# Designing a minibinder against a bacterial HEPN domain-containing protein

Target, a bacterial HEPN domain-containing protein: MNARDEVTYRLALSEGFLTEAEQDVTLRRWRSCVDNSQLSVENAGKAVLAVFGVTPRTHDPARELAGVLRRGSVPTAVREVLTSMLADLLALGPQEHFMTDYGDETQYALPWDLFDQASAEDAIAAARRSLATARDATDAVRRWQEQQASTTAEANAARESPPTARSAATERSDER

Starting binder: MEKTFKERLLEFMSDRKEMMSEFVKDTGDEELKKELEKAFKDFKKKGDYKTLKKLQKVFREVVFDYAKKMQ

Predicted structure:
């Protein structure tokens, strides 16, 4: 399995959970909407990490995203993407899953009583934003990677192709 | 003995608080540091949904503050 397949898989999962969250909103299922939105945001975050070659060993992509953000050598546009996604993961992460499953045990509050329409609307907005951002980021990085591969191939061809020889360094297109 | 759900949530939020503390350390924002510590202390004491959401709101403030200051 490679990073391209991981990105595609995670974006598909994120979209699937967002689709369920959209249905939950129309059915006034606030708890389910929050739960599905959290899963959508989580998978969108994992898709972005996969683009940077980071395979999360945990179910919490926020740690890895925070690490990428703090390393300090990413372009401004990438930092904005990571900041937005990290903020959404912190507001709508696995900790929400604890509450959607069990409610607030300290107050004996049922999960269905903790979440309302405003909660669901906030959650699904985060999911919509996260998926859209993840798609834009993965497309941008893919184009950048293709540009780097083309530049490398041109350099290799120029170096390895004496004037009297065919360009042996010219190869099929690289999708990596 | 297995950890309770409450203990697992506290461990998770403690890890998140440590992560946010690193961001605040990098920016040097003492007021936000105090806000983060207070929100975490309140959550650790009560562990209810209200203090959880307040702590999460502070986490968002820390991240946006970091992005603004550490471009």
């Amino acid at each position: 399995m490679n990073a391209r397949d991981e990105v595609t898989y995670r974006l598909a999962l994120s979209e699937g959970f967002l689709t369920e969250a959209e249905q939950d909103v129309t059915l006034r299922r606030w708890r389910s909407c929050v739960d599905n939105s959290q899963l959508s945001v989580e998978n969108a975050g994992k898709a972005v990490l996969a683009v940077f070659g980071v395979t999360p060993r945990t179910h919490d992509p926020a740690r890895e995203l925070a690490g990428v953000l703090r390393r300090g050598s990413v372009p401004t546009a990438v930092r904005e993407v990571l900041t937005s996604m990290l903020a959404d993961l912190l507001a709508l992460g696995p900790q929400e899953h604890f509450m959607t499953d069990y409610g607030d045990e300290t107050q004996y509050a049922l999960p269905w009583d903790l979440f309302d329409q405003a909660s669901a609307e906030d959650a699904i907005a985060a999911a919509r934003r996260s998926l859209a951002t993840a798609r834009d980021a993965t497309d941008a990085v893919r184009r950048w990677q293709e540009q780097q591969a083309s530049t490398t191939a041109e350099a290799n061809a120029a170096r390895e192709s004496p004037p009297t020889a065919r360009s042996a360094a010219t190869e099929r297109s690289d999708e990596r | 003995m297995e950890k309770t759900f409450k203990e697992r949530l506290l461990e998770f939020m403690s890890d998140r608080k440590e992560m946010m503390s690193e961001f605040v350390k990098d920016t040097g924002d003492e007021e936000l540091k105090k806000e983060l510590e207070k929100a975490f202390k309140d959550f650790k004491k009560k562990g209810d949904y209200k203090t959880l959401k307040k702590l999460q709101k502070v986490f968002r403030e820390v991240v946006f503050d970091y992005a603004k200051k550490m471009q």

Every structure and binding outcome here comes from calculation, not experiment.

1. In the binder's first helix, Phe5 rests against the target's Phe98 and Tyr102. What does tryptophan in place of Phe5 do? Prediction: The design scores level with the start, which remains the current lead. Tryptophan keeps target Phe98 but trades Tyr102 for Met99 and Glu105, apparently an even exchange.

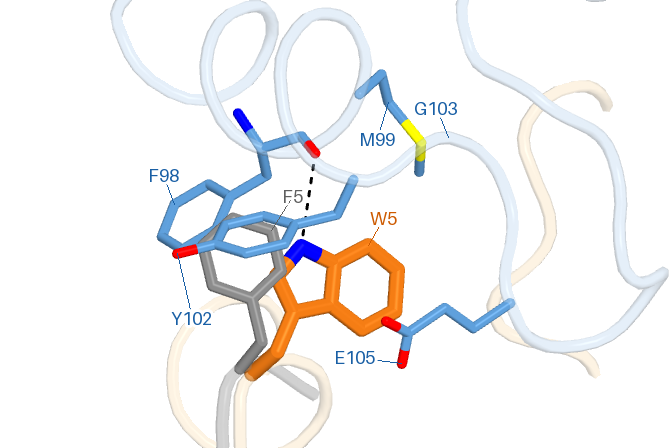
Tryptophan (orange) in place of Phe5 (gray), with target Phe98, Met99, Tyr102 and Glu105 in blue. Throughout, dashed lines are the polar contacts of just the one model drawn; the discussion ignores those that don't recur across predictions.

2. Along the same helix, Phe12 touches target Asp60, Pro94, Gln95 and Phe98. How does isoleucine in place of Phe12 fare? Prediction: It scores far above the start and becomes the current lead. Isoleucine keeps only Pro94 and Gln95, while binder Arg16 gains a hydrogen bond to target Leu90's backbone. A smaller hydrophobic side chain may let the helix settle better.

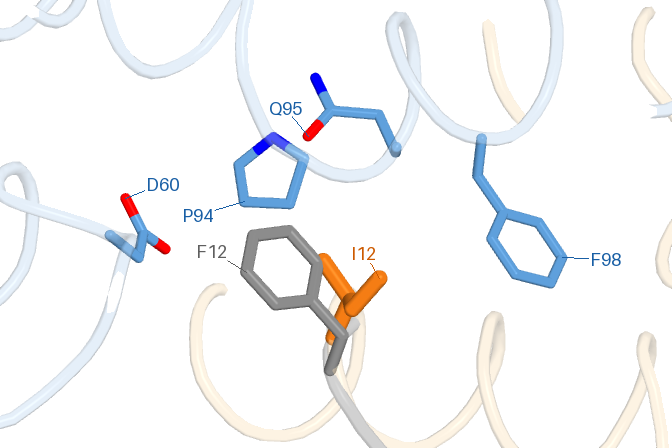
Isoleucine in place of Phe12, with target Asp60, Pro94, Gln95 and Phe98.

3. Arg60, in the binder's third helix, grazes target Ala87 and Asp88. What about glutamine in its place? Prediction: The calculation has no real preference, so arginine stays. Glutamine lies against Ala87 and hydrogen-bonds to its backbone, seemingly for little gain.

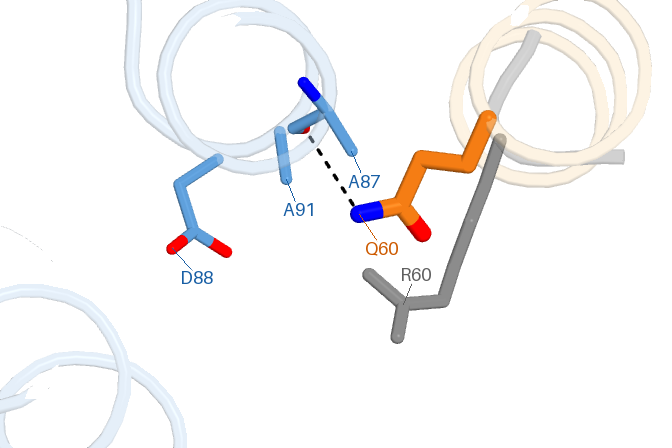
Glutamine in place of Arg60, with target Ala87, Asp88 and Ala91.

4. Binder Asp15 and Asp26, in the first helix, form salt bridges with target Arg63 and Arg70 respectively; Leu52, in the third, touches target Gln95. What follows from asparagine in place of Asp15, glutamate in place of Asp26 and alanine in place of Leu52? Prediction: The design underperforms the current lead in silico. The Arg70 bridge survives, but the Arg63 bridge and position 52's contact disappear. No single change can be blamed.

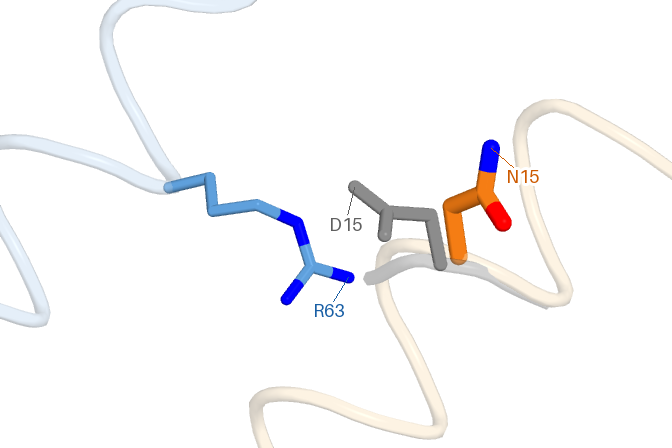
Asparagine in place of Asp15, with target Arg63.

5. Binder Lys6, in the first helix, has no stable target contact. Does glutamate in place of Lys6 matter? Prediction: The change is disfavored by the calculation. Glutamate reaches target Thr106 but sits near Glu105, where like charges probably repel.

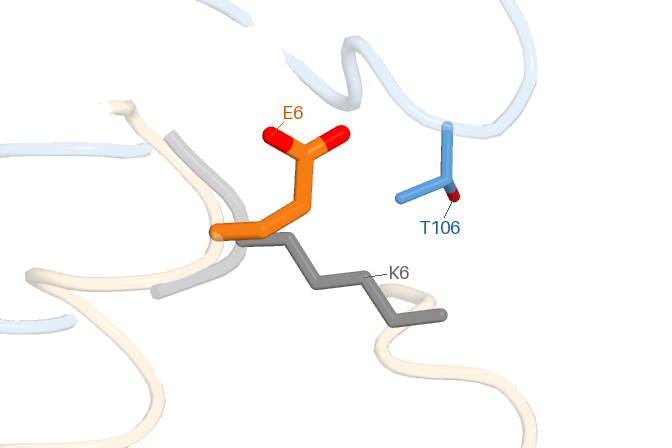
Glutamate in place of Lys6, with target Thr106.

6. In the binder's third helix, Tyr49 hydrogen-bonds to target Glu96 and Asp104 and nestles against Met99, Leu114 and Phe115. Binder Phe59 brushes target Leu90, and first-helix Arg8 touches target Phe98. What of lysine in place of Arg8, isoleucine in place of Tyr49 and tyrosine in place of Phe59? Prediction: This scores far below the current lead. Lys8 and Tyr59 meet the same partners as before, but Ile49 keeps only Met99. Losing Tyr49's network is the likeliest cause, though it is not tested alone.

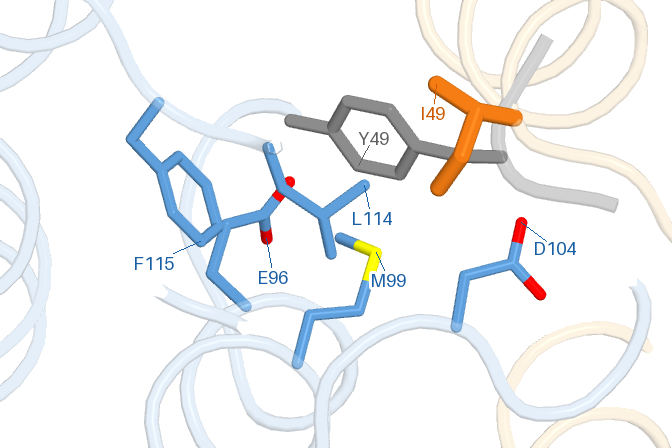
Isoleucine in place of Tyr49, with target Glu96, Met99, Asp104, Leu114 and Phe115.

7. Binder Glu22, in the first helix, forms a salt bridge with target Arg70. What happens with lysine in place of Glu22? Prediction: The calculation strongly disfavors it. Lysine still touches Arg70, but the bridge is gone, suggesting that this position needs negative charge as well as contact.

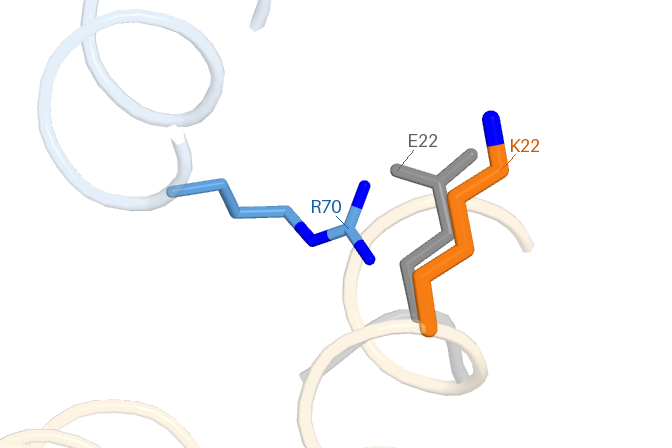
Lysine in place of Glu22, with target Arg70.

8. Binder Met13 (first helix) touches target Gln95, Gly47 (a loop) skims target Asp104 and Thr106, and Ala67 (third helix) meets target Thr83. How do tryptophan in place of Met13, phenylalanine in place of Gly47 and leucine in place of Ala67 perform? Prediction: They fall far below the current lead. Trp13 keeps Gln95, Phe47's backbone hydrogen-bonds to Thr106, and Leu67 adds target Arg79 and Glu80. However, binder Arg16 loses its hydrogen bond to Gln95 and Tyr49 its packing against Asp104, so the added bulk may disturb the existing fit.

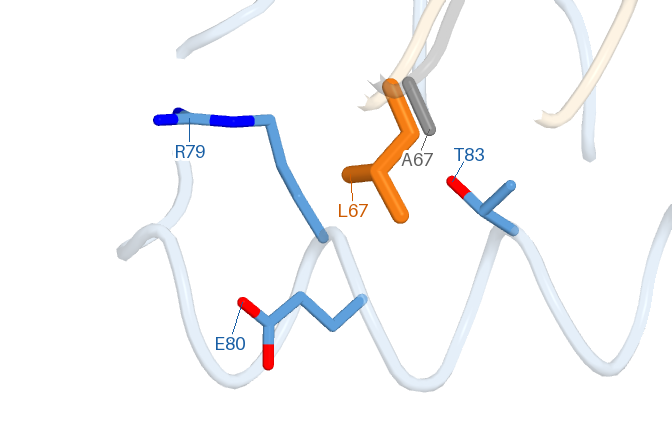
Leucine in place of Ala67, with target Arg79, Glu80 and Thr83.

9. Binder Phe5 now touches target Phe98, Met99, Tyr102, Asp104 and Glu105. Asp15 pairs with target Arg63 but lies near the target's acidic Asp60, and third-helix Gln56 hydrogen-bonds to target Ala91's backbone. What about tryptophan in place of Phe5, asparagine in place of Asp15 and isoleucine in place of Gln56? Prediction: The design outperforms the current lead in silico and replaces it. Trp5 adds target Thr106 and a hydrogen bond to Gly103's backbone, Ile56 rests against Ala91 and Gln95, and Asn15 has no stable contact. Binder Arg60 also gains a salt bridge to target Asp88. Since tryptophan alone was neutral earlier, the gain may depend on its companions.

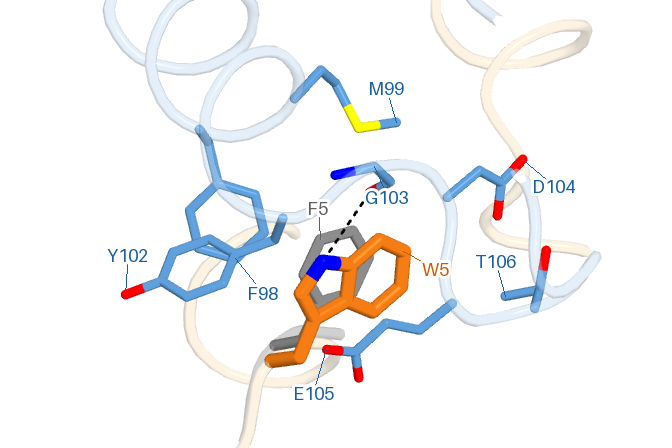
Tryptophan in place of Phe5, with target Phe98, Met99 and Tyr102 through Thr106.

10. Binder Glu22 pairs with target Arg70, Leu52 touches target Gln95 and Met99, and Ile56 touches target Ala91 and Gln95. What comes of arginine in place of Glu22, phenylalanine in place of Leu52 and valine in place of Ile56? Prediction: The combination is heavily disfavored. Phe52 keeps only Gln95 and Val56 only Ala91. Arg22 puts positive charge beside Arg70, which design 7 suggests is costly.

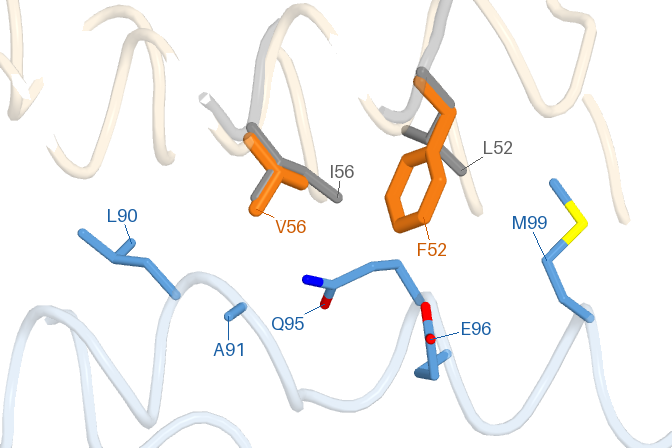
Valine in place of Ile56 and phenylalanine in place of Leu52, with target Ala91, Gln95 and Met99.

11. Binder Leu9, in the first helix, lies against target Gln95 and Phe98, while Tyr49 holds the network described in design 6. How do threonine in place of Leu9 and valine in place of Tyr49 fare? Prediction: They underperform the current lead by a wide margin. Thr9 hardly reaches its partners, and Val49 touches only target Met99 and Asp104, without hydrogen bonds. Both side chains are probably too short.

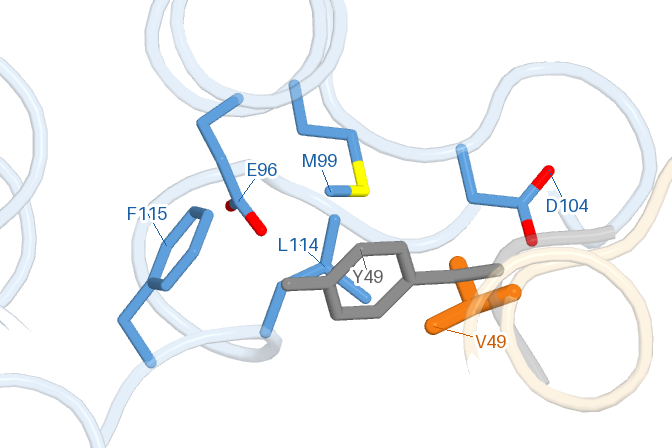
Valine in place of Tyr49, with target Glu96, Met99, Asp104, Leu114 and Phe115.

12. Binder Met13 and Ala67 touch target Gln95 and Thr83 respectively, and loop residue Asp48 grazes target Asp104, Thr106 and Gln107. What of glutamine in place of Met13, tyrosine in place of Asp48 and threonine in place of Ala67? Prediction: The design scores below the current lead. Gln13 keeps Gln95, Tyr48 reaches target Met99, and Thr67 hydrogen-bonds to Thr83. But the binder shifts, and its Trp5 loses Met99 and the bond to target Gly103, perhaps outweighing those gains.

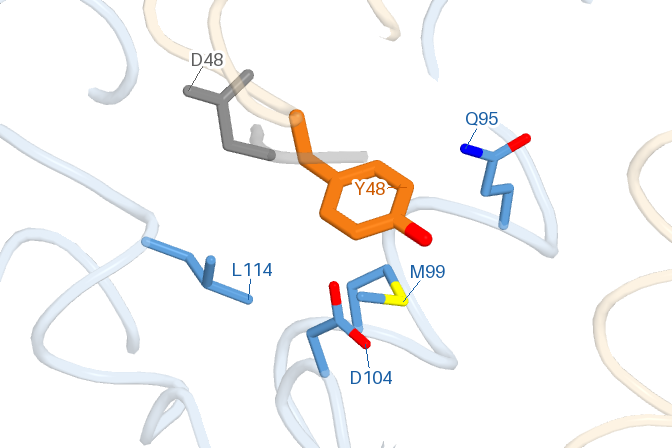
Tyrosine in place of Asp48, with the old binder overlaid on the new pose and target Gln95, Met99, Asp104 and Leu114.

13. Binder Asp26 forms a salt bridge with target Arg70. What does glutamate in place of Asp26 do alone? Prediction: The result is about a tie, and aspartate stays. The bridge persists, so either acid seems to serve.

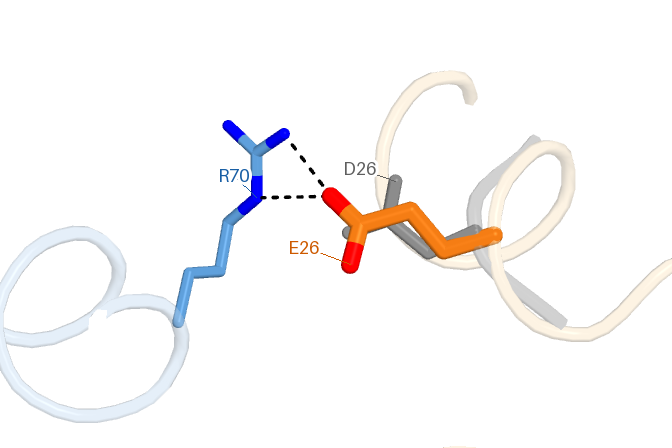
Glutamate in place of Asp26, with target Arg70.

14. Binder Trp5 lies along the target loop around Gly103, while first-helix Arg16 pairs with target Asp60 and touches Leu90. What happens with phenylalanine in place of Trp5 and tyrosine in place of Arg16? Prediction: The design roughly matches the current lead, which is kept. The Gly103 hydrogen bond and Asp60 bridge vanish, but Phe5 still covers the loop and Tyr16 meets target Ala62, Leu90 and Pro94. Packing may compensate for the polar losses.

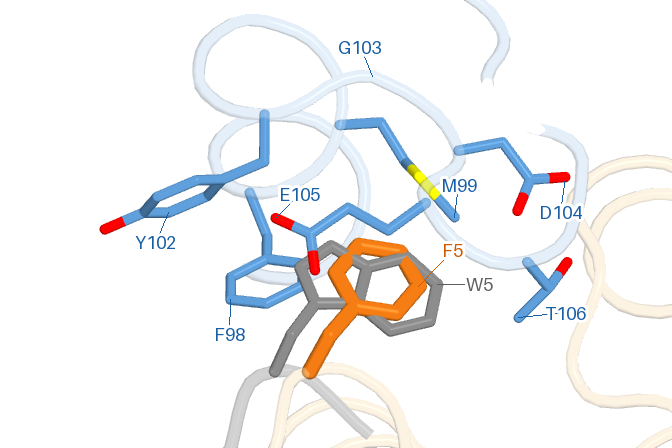
Phenylalanine in place of Trp5, with target Phe98, Met99 and Tyr102 through Thr106.

15. Binder Arg8 touches target Phe98, and Leu52 touches target Gln95 and Met99. How about isoleucine in place of Arg8 and alanine in place of Leu52? Prediction: Favored by the calculation, this design becomes the current lead. Ile8 keeps Phe98, Ala52 has no stable contact, and binder Leu9 moves from Gln95 to Met99. A hydrophobic neighbor may suit Phe98 better, though neither change is isolated. Ala52 and Asn15 both appeared in the disfavored design 4, so a combination's outcome need not apply to its parts.

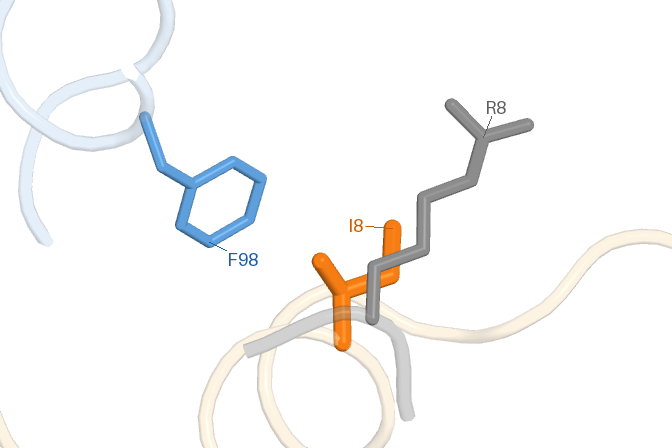
Isoleucine in place of Arg8, with target Phe98.

16. Binder Ile12 sits against target Pro94, Gln95 and Phe98, and third-helix Val63 against target Thr83 and Leu86. What follows from threonine in place of Ile12 and proline in place of Val63? Prediction: The pair scores far below the current lead. Thr12 only brushes Gln95, while Pro63 touches target Leu86 and Leu90. Lost hydrophobic packing and proline's tendency to disrupt helices could both contribute.

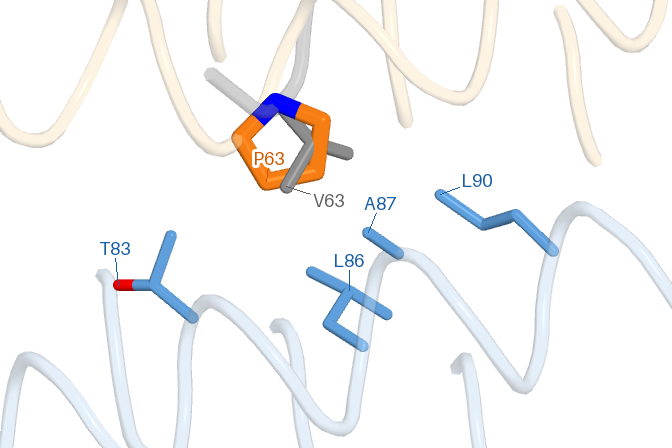
Proline in place of Val63, with target Thr83, Leu86, Ala87 and Leu90.

17. Binder Asp26 pairs with target Arg70, Asp48 lies near target Asp104, and Ile56 touches target Gln95. What about glutamine in place of Asp26, histidine in place of Asp48 and tyrosine in place of Ile56? Prediction: The design greatly underperforms the current lead in silico. His48 meets target Gln107 and Tyr56 hydrogen-bonds to Gln95, but Gln26 scarcely reaches Arg70 and binder Tyr49 loses its bond to target Glu96. Those losses plausibly dominate.

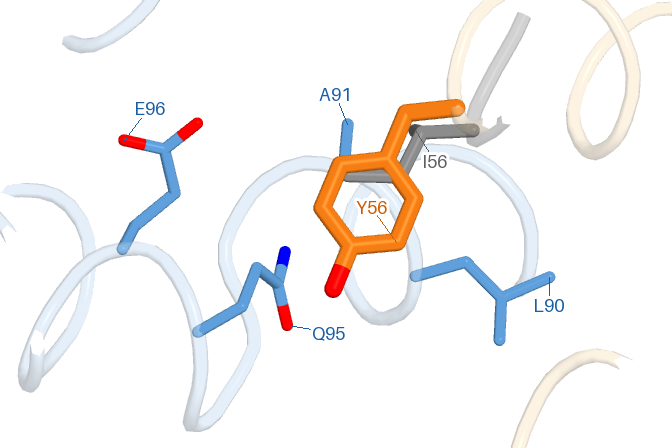
Tyrosine in place of Ile56, with target Leu90, Ala91, Gln95 and Glu96.

The best overall is design 15, which scores far above the start and has a confidently predicted interface. It carries forward Trp5, Ile8, Ile12, Asn15, Ala52 and Ile56.

Final binder: MEKTWKEILLEIMSNRKEMMSEFVKDTGDEELKKELEKAFKDFKKKGDYKTAKKLIKVFREVVFDYAKKMQ

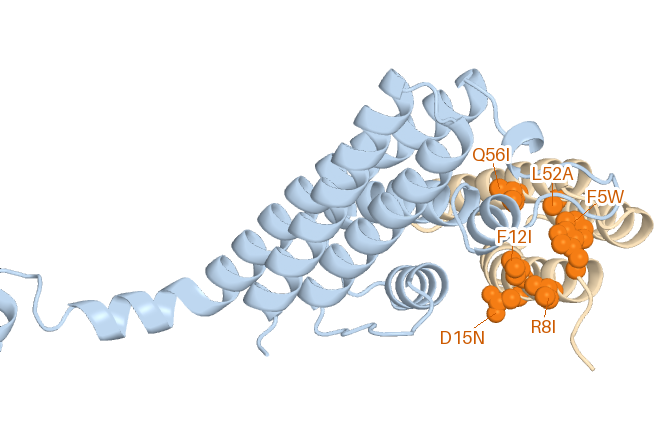
The final complex, with the target pale blue, the binder pale orange and the changed side chains as orange spheres.

The predictions favor a first helix with a hydrophobic face toward target Pro94, Phe98 and Met99: an aromatic ring at binder position 5 and aliphatic side chains at 8, 9 and 12. Isoleucine at 12 is the clearest single gain. Farther along, they favor acids at 22 and 26, facing target Arg70. In the third helix, they favor tyrosine at 49 for its reach and hydrogen bonding, with modest hydrophobic residues at 56 and 63.

The calculations argue against positive charge at binder position 22 and negative charge at 6. Combined changes also suggest avoiding shorter aliphatic residues at 49, threonine at 9 or 12, proline at 63, loss of the acid at 26, and extra bulk that adds contacts at the expense of existing ones.